Biochemist: What surface does the binder cover on this target, the citrate lyase holo-[acyl-carrier protein] synthase from Periweissella beninensis? The binder is a 66-residue minibinder, and these are the sequences.

Target: MIDIFSQGEPQNVITVLANKDWRNQQQQFLLRQNQHATLLSLKLNIPGSIKNNDYLSNLFVQGYQQISKQLKLANCIVIDKVLQVKRATGPEAILVIDTTGEQLKKISIQFEDESKLGRIFDVDVITQNNTQLSRTQLGYSPRSCYVCGANAKVCARSQCHSMQLIKNFLNKIYRDEISQNEIKNNC

Starting binder: MKLSSVAEAIYKELEKNYEIIDFDVNDFYDDDDDYIEIILLVKKNGKEVQARFEINDEFEFTKVKE

The predicted pose of the binder on its target:
Amino acid sequence: MIDIFSQGEPQNVITVLANKDWRNQQQQFLLRQNQHATLLSLKLNIPGSIKNNDYLSNLFVQGYQQISKQLKLANCIVIDKVLQVKRATGPEAILVIDTTGEQLKKISIQFEDESKLGRIFDVDVITQNNTQLSRTQLGYSPRSCYVCGANAKVCARSQCHSMQLIKNFLNKIYRDEISQNEIKNNC
Amino acid sequence: MKLSSVAEAIYKELEKNYEIIDFDVNDFYDDDDDYIEIILLVKKNGKEVQARFEINDEFEFTKVKE
Repeated sequence: MIDIFSQGEPQNVITVLANKDWRNQQQQFLLRQNQHATLLSLKLNIPGSIKNNDYLSNLFVQGYQQISKQLKLANCIVIDKVLQVKRATGPEAILVIDTTGEQLKKISIQFEDESKLGRIFDVDVITQNNTQLSRTQLGYSPRSCYVCGANAKVCARSQCHSMQLIKNFLNKIYRDEISQNEIKNNC
Repeated sequence: MKLSSVAEAIYKELEKNYEIIDFDVNDFYDDDDDYIEIILLVKKNGKEVQARFEINDEFEFTKVKE
């Protein structure tokens, strides 16, 4: 039985928030360099001190490939990217895309809501005003908890799920979406 | 002000009295109530306890009890 959190360099709140400081600065820089673009920022939504290892990098790459295909099908041109797959604070990407924030948010919501892998991602759309577009500002339903389906903010504030329960759920996602494909490719 | 500096100050105070076992950091930016959630799993007198904190866009830190 695979535990995708069994390996990796433990992080803490300081290193995770330092990486968030870096991400904000990187996003600002990319918007200044690309005055007509919108950003798509991708990372995993996972608990605990292990934020990356080979399992988590593989989950990220698989989801990244899925949303990249959706972008191509929508004729969204990726002008530039920052891709950090192996960083200990978590795999992530920032894509610079020549399209509207509204179009990107539609794609991001579709990925987050309809893909089994997409459910465990945070896909943020950052516009030229350095503001993150919200679902409700565009008339979409708020984000659902990927464990129980309730409103994600309400679920979190009520502390409905232990960290271990969430990790167990994520181990099941890995088995169903990644390990089953590896087993099928025995030949 | 950097988020990492705020976290450093919090850790220094908490580590005086608690063993921090694990943590979670979550962003909630999908509506008008934006905040960063910090969950700490700490050991207190041999028992594991969760503590939950919110940091809003004005860098105000709020300890939310169970």

Structural biologist: It covers a hydrophobic stretch of target helix around Val13, Ile14 and Leu17, a loop around Gly48, and a basic region including Lys153 and Arg157. The binder's first helix lies against the hydrophobic stretch, and its strands reach the rest. All structures and binding effects here are computed estimates that would need confirming by experiment.

Biochemist: The first trial puts D31S and Q50N into the binder. Is that affinity-enhancing, affinity-reducing or affinity-neutral?

Structural biologist: Affinity-neutral, by prediction. The binder's Asp31 only grazes target Ser134 and Thr136, while serine hydrogen-bonds to target Lys153. Binder Asn50 gains a hydrogen bond to target Gln159. Such bonds may repay little more than the cost of displacing water. The starting design remains the running best.

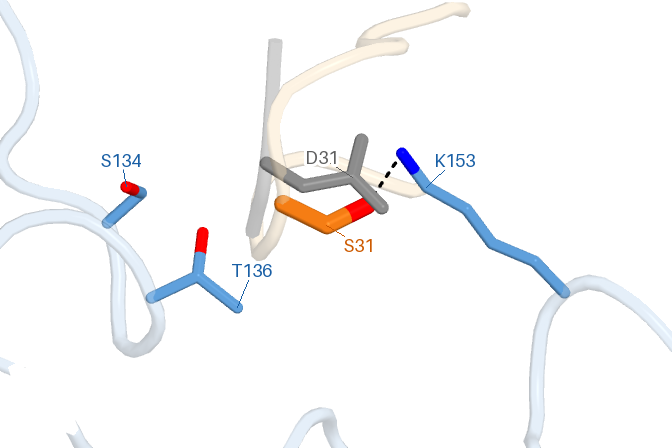
D31S beside target Ser134, Thr136 and Lys153, with the old side chain gray, the new one orange and target residues blue. In every panel, a dashed line is a polar contact in that particular model; only those that persist from model to model count as bonds in the text.

Biochemist: Consider A7L with Y35E. Do they raise, lower or preserve binding?

Structural biologist: They lower predicted binding, and no reliable placement emerges. The binder's Ala7 fits against target Val13 and Ile14, where leucine may be too bulky. Binder Tyr35 lies along target Lys153 and Arg157, hydrogen-bonding to the arginine. Glutamate would suit their charge but gives up the ring. Either mutation could be responsible, and neither is kept.

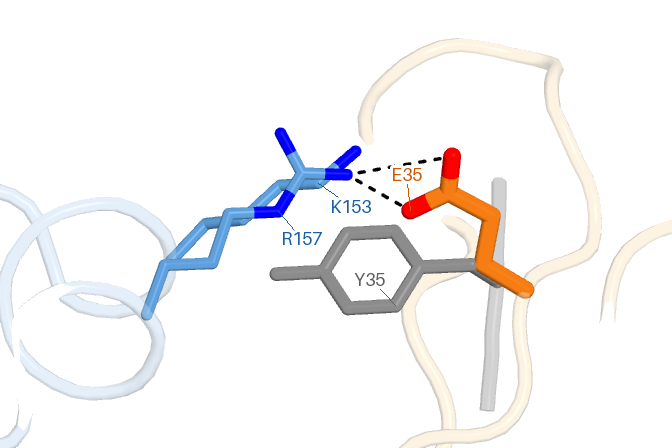
Y35E with target Lys153 and Arg157.

Biochemist: Does D31I reduce the binder's affinity?

Structural biologist: No, predicted affinity increases. Isoleucine in this binder loop rests against target Gln137, where aspartate made only glancing contacts nearby. Since serine brought no apparent gain in its pairing, added nonpolar contact seems a likelier reason than removal of the charge. This becomes the running best.

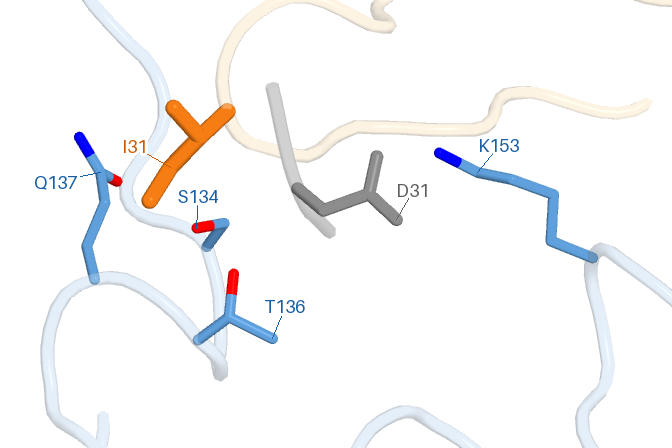
D31I among target Ser134, Thr136, Gln137 and Lys153.

Biochemist: How would you categorise D22H with D30W?

Structural biologist: Strongly affinity-reducing in the prediction, with no trustworthy binding arrangement. The binder's Asp22 touches target Gly48 and Met163, hydrogen-bonds to the Ser49 backbone and forms a salt bridge with Lys167. Histidine lacks the negative charge for that bridge. Tryptophan, meanwhile, puts a large ring where binder Asp30 hydrogen-bonds to target Thr136. Both mutations are dropped.

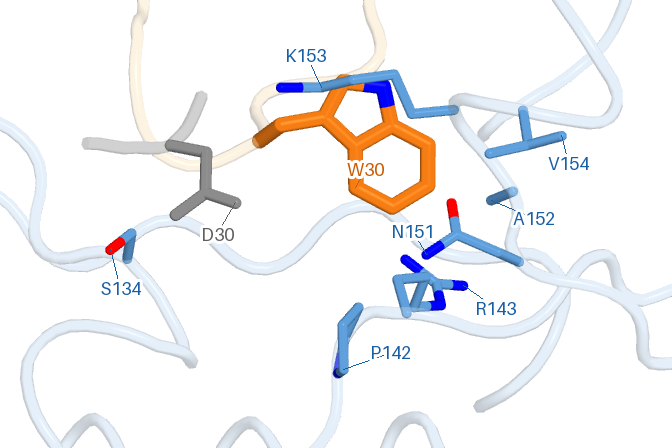
D30W laid onto the earlier design's pose, near target Ser134, Ala152 and Lys153.

Biochemist: What do L40W and K65L do to binding?

Structural biologist: They lower it sharply in the model. Binder Trp40 makes fuller contact with target Val13 than leucine did, but binder Tyr11 loses its packing against that valine. Position 65 only skims the target near Gln159 with either side chain. The tryptophan may crowd its neighbours, though the pair prevents a firm assignment. The running best stands.

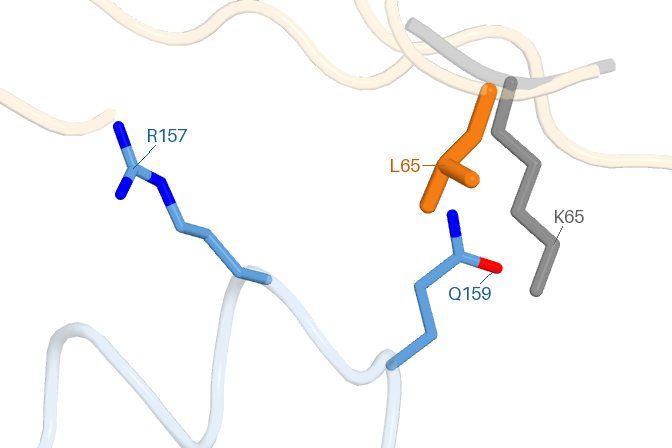
K65L near target Arg157 and Gln159.

Biochemist: Do D30A and E37L reduce affinity?

Structural biologist: No, computed affinity seems steady. Binder Ala30 gives up the hydrogen bond to target Thr136, while binder Leu37 settles against target Ala156 and Arg157, which glutamate hardly reached. Binder Asp33 also loses its salt bridge to that arginine. Gains and losses may cancel, and the pair is not carried forward.

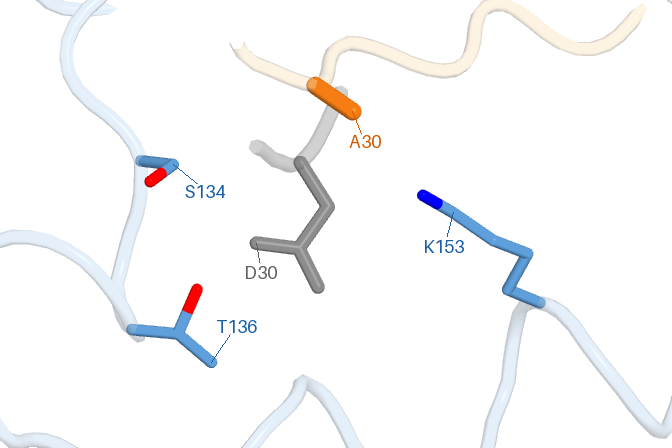
D30A with target Ser134, Thr136 and Lys153.

Biochemist: Which category fits D22S with V25Y?

Structural biologist: Affinity-reducing, by a large predicted margin, and the binder sits differently. Its Ser22 holds no lasting contact, so the links to target Ser49 and Lys167 are gone. Binder Tyr25 keeps valine's contacts with target Val13 and Val16, and adds Asn12, Lys51 and a hydrogen bond to the Gly48 backbone. Those additions in an altered pose apparently don't compensate, so the running best is unchanged.

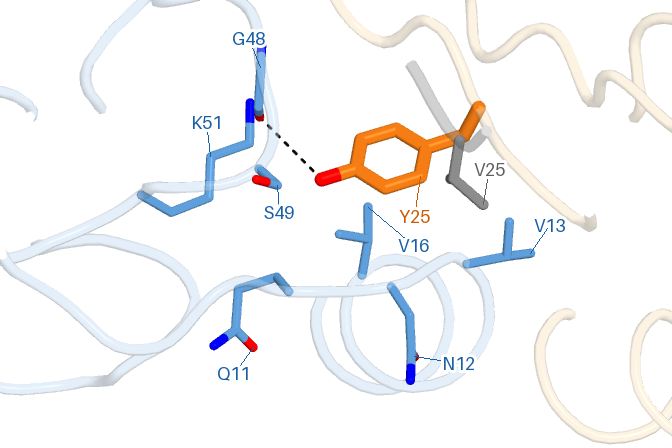
V25Y with the old binder laid onto the new pose, near target Val13, Val16, Gly48 and Lys51.

Biochemist: Take D22R with L41I. Is binding raised, lowered or preserved?

Structural biologist: Lowered greatly, the prediction says. Neither new side chain keeps hold of the target, although binder Leu41 only brushed target Met163 anyway. The pose shifts, and binder Phe23 loses its backbone hydrogen bond to target Gly48. Arginine brings positive charge to a position that faced target Lys167. Losing Asp22 is the common thread in these setbacks, though always alongside another mutation. The pair is discarded.

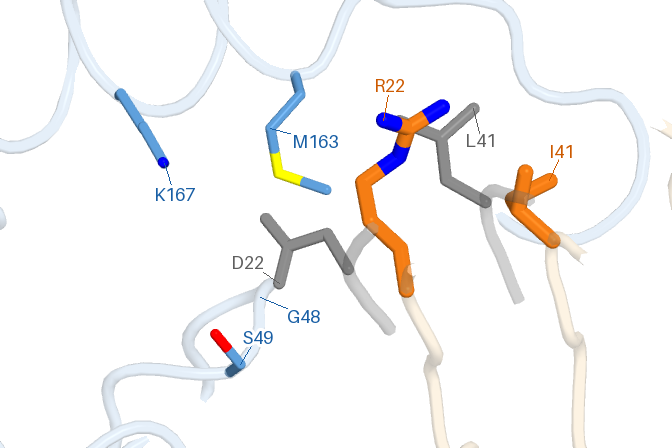
D22R and L41I with target Gly48, Ser49, Met163 and Lys167.

Biochemist: Does the combination of L3F and D24S reduce affinity?

Structural biologist: No, modelled affinity rises. Binder Phe3 meets target Leu17 and Lys20 as leucine did, keeping the backbone hydrogen bond to target Asp21. Binder Ser24 touches target Pro47, just like aspartate. The unchanged partners don't explain the gain. A broader ring or one less charge to desolvate could each contribute. Both mutations join D31I in the running best.

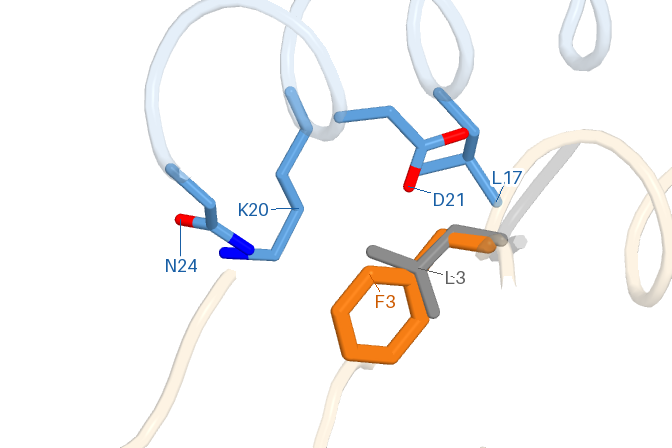
L3F with target Leu17, Lys20, Asp21 and Asn24.

Biochemist: Is E54L enhancing, reducing or neutral?

Structural biologist: Neutral for predicted affinity. The binder's Glu54 forms a salt bridge with target Arg157, and leucine makes no stable contact in its place. Binder Asp33 loses its bridge to that arginine too. These pairings seem to contribute little, perhaps because water competes for them. The running best keeps glutamate.

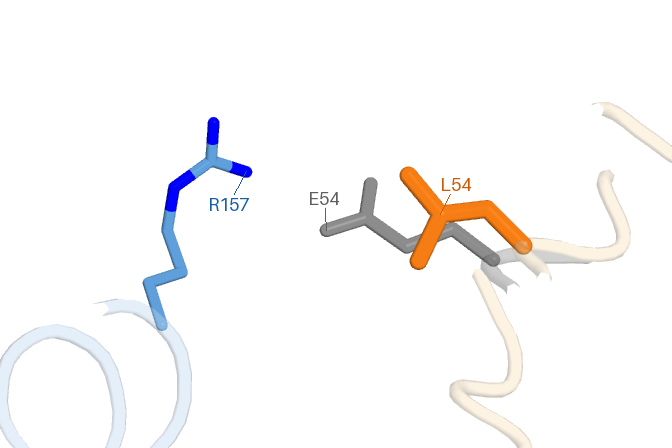
E54L beside target Arg157.

Biochemist: Consider A7D with L40N. Which way does binding go?

Structural biologist: Far down in the prediction, and the binder finds no convincing position. Its Ala7 nestles among target Val13, Ile14 and Leu17, so aspartate would put a charge into a hydrophobic patch. Binder Leu40 scarcely reaches target Val13, but asparagine there might weaken the binder's own packing. Neither is retained.

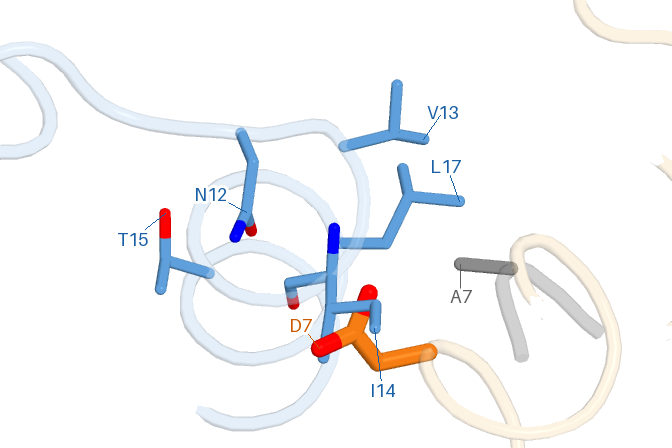
A7D laid onto the earlier design's pose, near target Val13, Ile14 and Leu17.

Biochemist: Do A7T and S24M reduce affinity?

Structural biologist: Yes, predicted affinity falls steeply. Binder Thr7 keeps target Leu17 but loses Val13 and Ile14, and binder Tyr11 loses its hydrogen bond to the Val13 backbone. Binder Met24 adds target Ile166 to the Pro47 contact. Given the leucine and aspartate trials, I infer that little beyond a methyl group fits at position 7, although no trial isolates it. The running best holds.

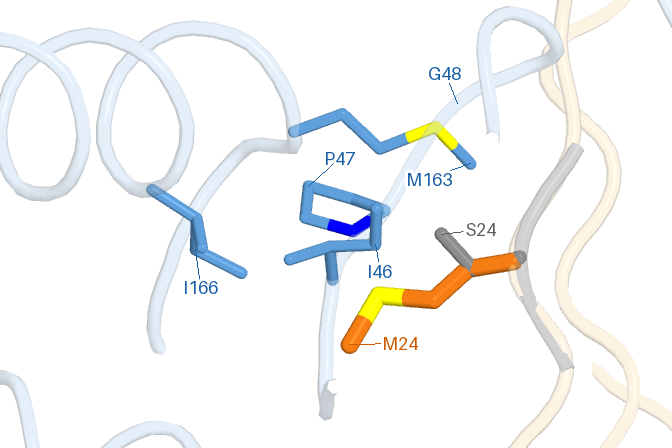
S24M with target Pro47, Gly48, Met163 and Ile166.

Biochemist: Categorise K2E with D30S.

Structural biologist: Affinity-reducing, as computed. The binder's Lys2 lies against target Asp21, so glutamate there sets like charges together. Binder Ser30 hydrogen-bonds to target Lys153, but forfeits aspartate's salt bridge to it and the contacts with target Thr136. Since alanine at 30 was tolerated in another pairing, repulsion at position 2 is a plausible cause, though unproven. Neither mutation stays.

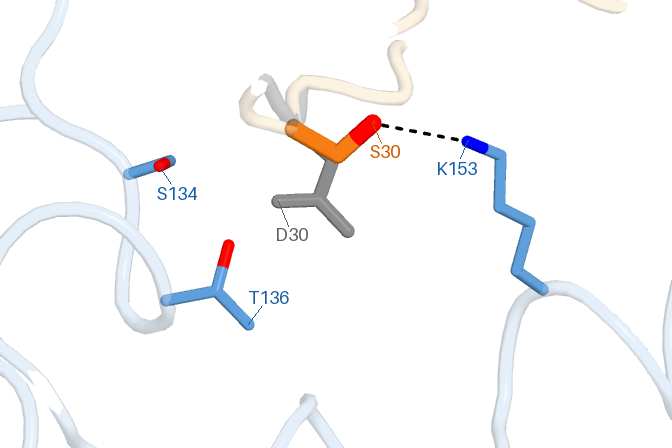
D30S with target Ser134, Thr136 and Lys153.

Biochemist: Does F3M raise, lower or preserve binding?

Structural biologist: It lowers predicted binding substantially. Binder Met3 still touches target Leu17, but loses the contact with Lys20 and the backbone hydrogen bond to Asp21. Leucine and phenylalanine both maintain those, so hydrophobicity alone seems insufficient. A branched or ring-shaped side chain may seat the start of the helix better than a flexible, unbranched one. Phe3 remains.

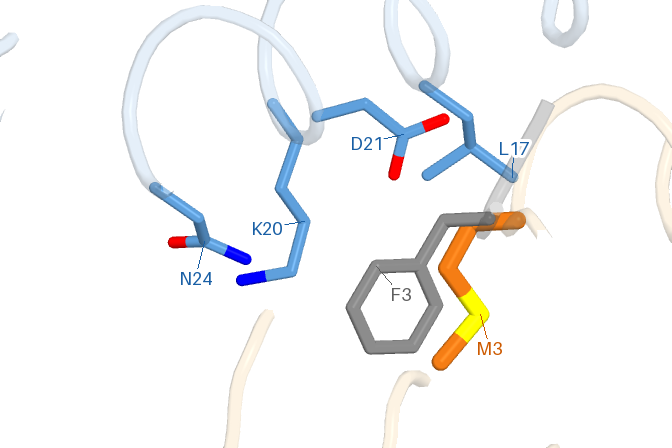
F3M with target Leu17, Lys20, Asp21 and Asn24.

Biochemist: Does pairing S4L with V25L reduce affinity?

Structural biologist: Yes, the model shows a large decrease. The binder's Ser4 touches target Ala18 and hydrogen-bonds to Asp21 through both backbone and side chain. Leucine has no hydroxyl and retains only the backbone bond. Binder Leu25 trades target Val16 for Leu17, and binder Lys2 leaves target Asp21. The helix's grip there probably loosens, but either mutation may contribute. Both are set aside.

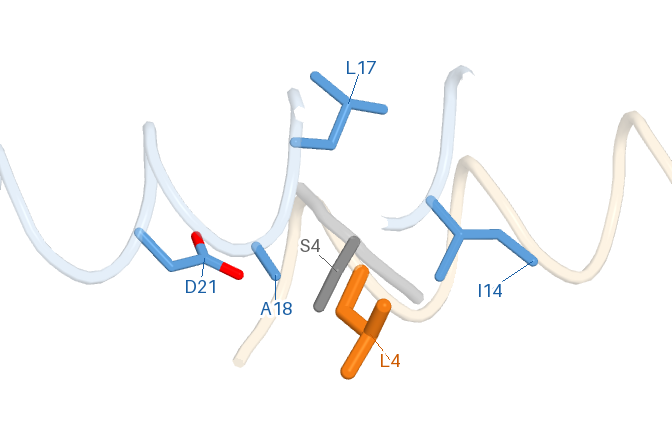
S4L with target Ile14, Leu17, Ala18 and Asp21.

Biochemist: Where would you class F23E?

Structural biologist: As heavily affinity-reducing, by prediction. The binder's Phe23 sits among target Gln11, Asn12, Val13, Val16, Ser49 and Lys51, while its backbone pairs with Gly48. Glutamate keeps Asn12 and Val13, hydrogen-bonding to the valine's backbone, but loses the rest. A charged side chain seems a poor replacement for a ring filling the space between target helix and loop. The running best keeps phenylalanine.

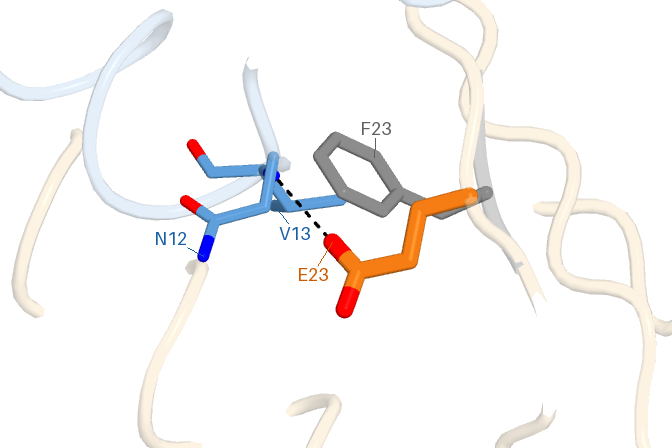
F23E with the old binder laid onto the new pose, beside target Asn12 and Val13.

Biochemist: Consider S4D with F23Y. What happens to binding?

Structural biologist: It is predicted to drop a long way. Binder Tyr23 preserves the ring's contacts and adds hydrogen bonds to the backbone of target Gln11 and Asn12. But binder Asp4 replaces serine's bonds to target Asp21 with a like-charge encounter, and binder Ala7 and Glu8 lose hydrophobic contacts. I suspect the aspartate, though the added hydroxyl could also displace the helix. Neither goes forward.

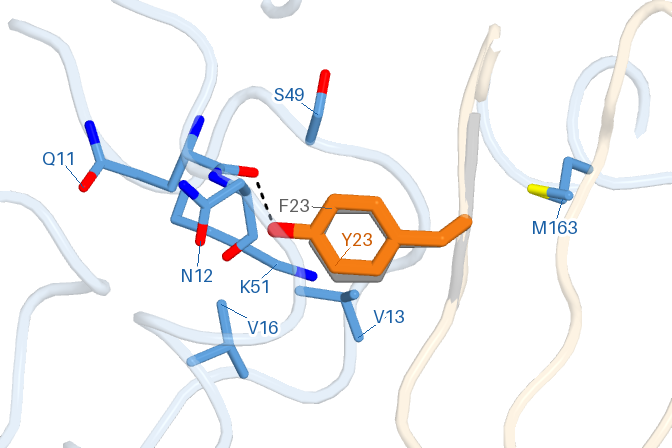
F23Y among target Gln11, Asn12, Val13, Val16, Ser49 and Lys51.

Biochemist: Do Y29H and Q50N reduce affinity?

Structural biologist: No, affinity is predicted to increase. Binder His29 keeps tyrosine's contact with target Gln132 but loses its hydrogen bond to Lys20. Binder Asn50 hydrogen-bonds to target Gln159, which glutamine only skirted. That bond also appeared with D31S without a net gain, so the contacts don't settle which mutation helps. This becomes the running best.

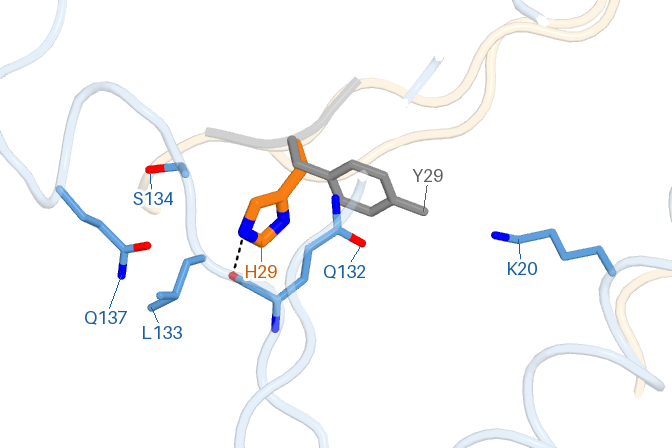
Y29H with target Lys20, Gln132, Ser134 and Gln137.

Biochemist: Which design is best overall?

Structural biologist: That one, carrying L3F, D24S, Y29H, D31I and Q50N. It is predicted to bind far better than the starting design, with a confidently modelled interface.

Its sequence is: MKFSSVAEAIYKELEKNYEIIDFSVNDFHDIDDDYIEIILLVKKNGKEVNARFEINDEFEFTKVKE

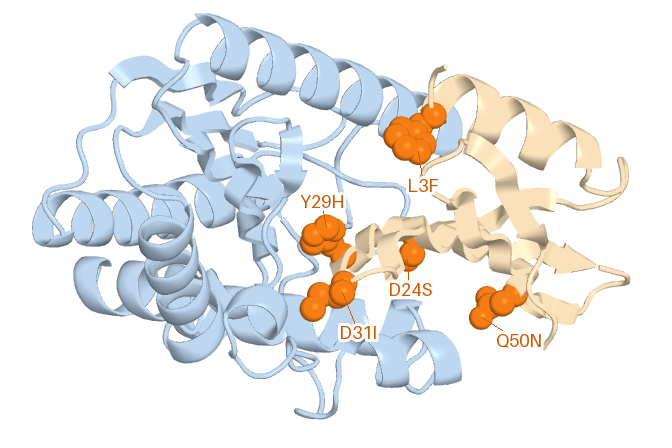
The final complex, with the target pale blue, the binder pale orange and the side chains that differ from the start as orange spheres.

Biochemist: So what does this target want from a binder?

Structural biologist: The predictions favor a helix seated closely on the target's Val13, Ile14 and Leu17. On the binder, that means phenylalanine at 3, a small hydrogen-bonding serine at 4 and alanine at 7, with Tyr11 reaching the target's Val13 backbone. In the first strand they favor Asp22 facing target Ser49 and Lys167, and an aromatic ring at 23 between the target's helix and loop. Isoleucine at 31 adds useful contact with target Gln137.

They argue against bulk or polarity at binder position 7, methionine at 3, glutamate at 23, removing Asp22, and acidic side chains near target Asp21. The evidence for positions 3, 23 and 31 includes single mutations, while the rest is inferred from pairs and contacts. The salt bridges to target Arg157 appear dispensable, and extra contacts seem to count for little when they disturb the seating of the helix or first strand.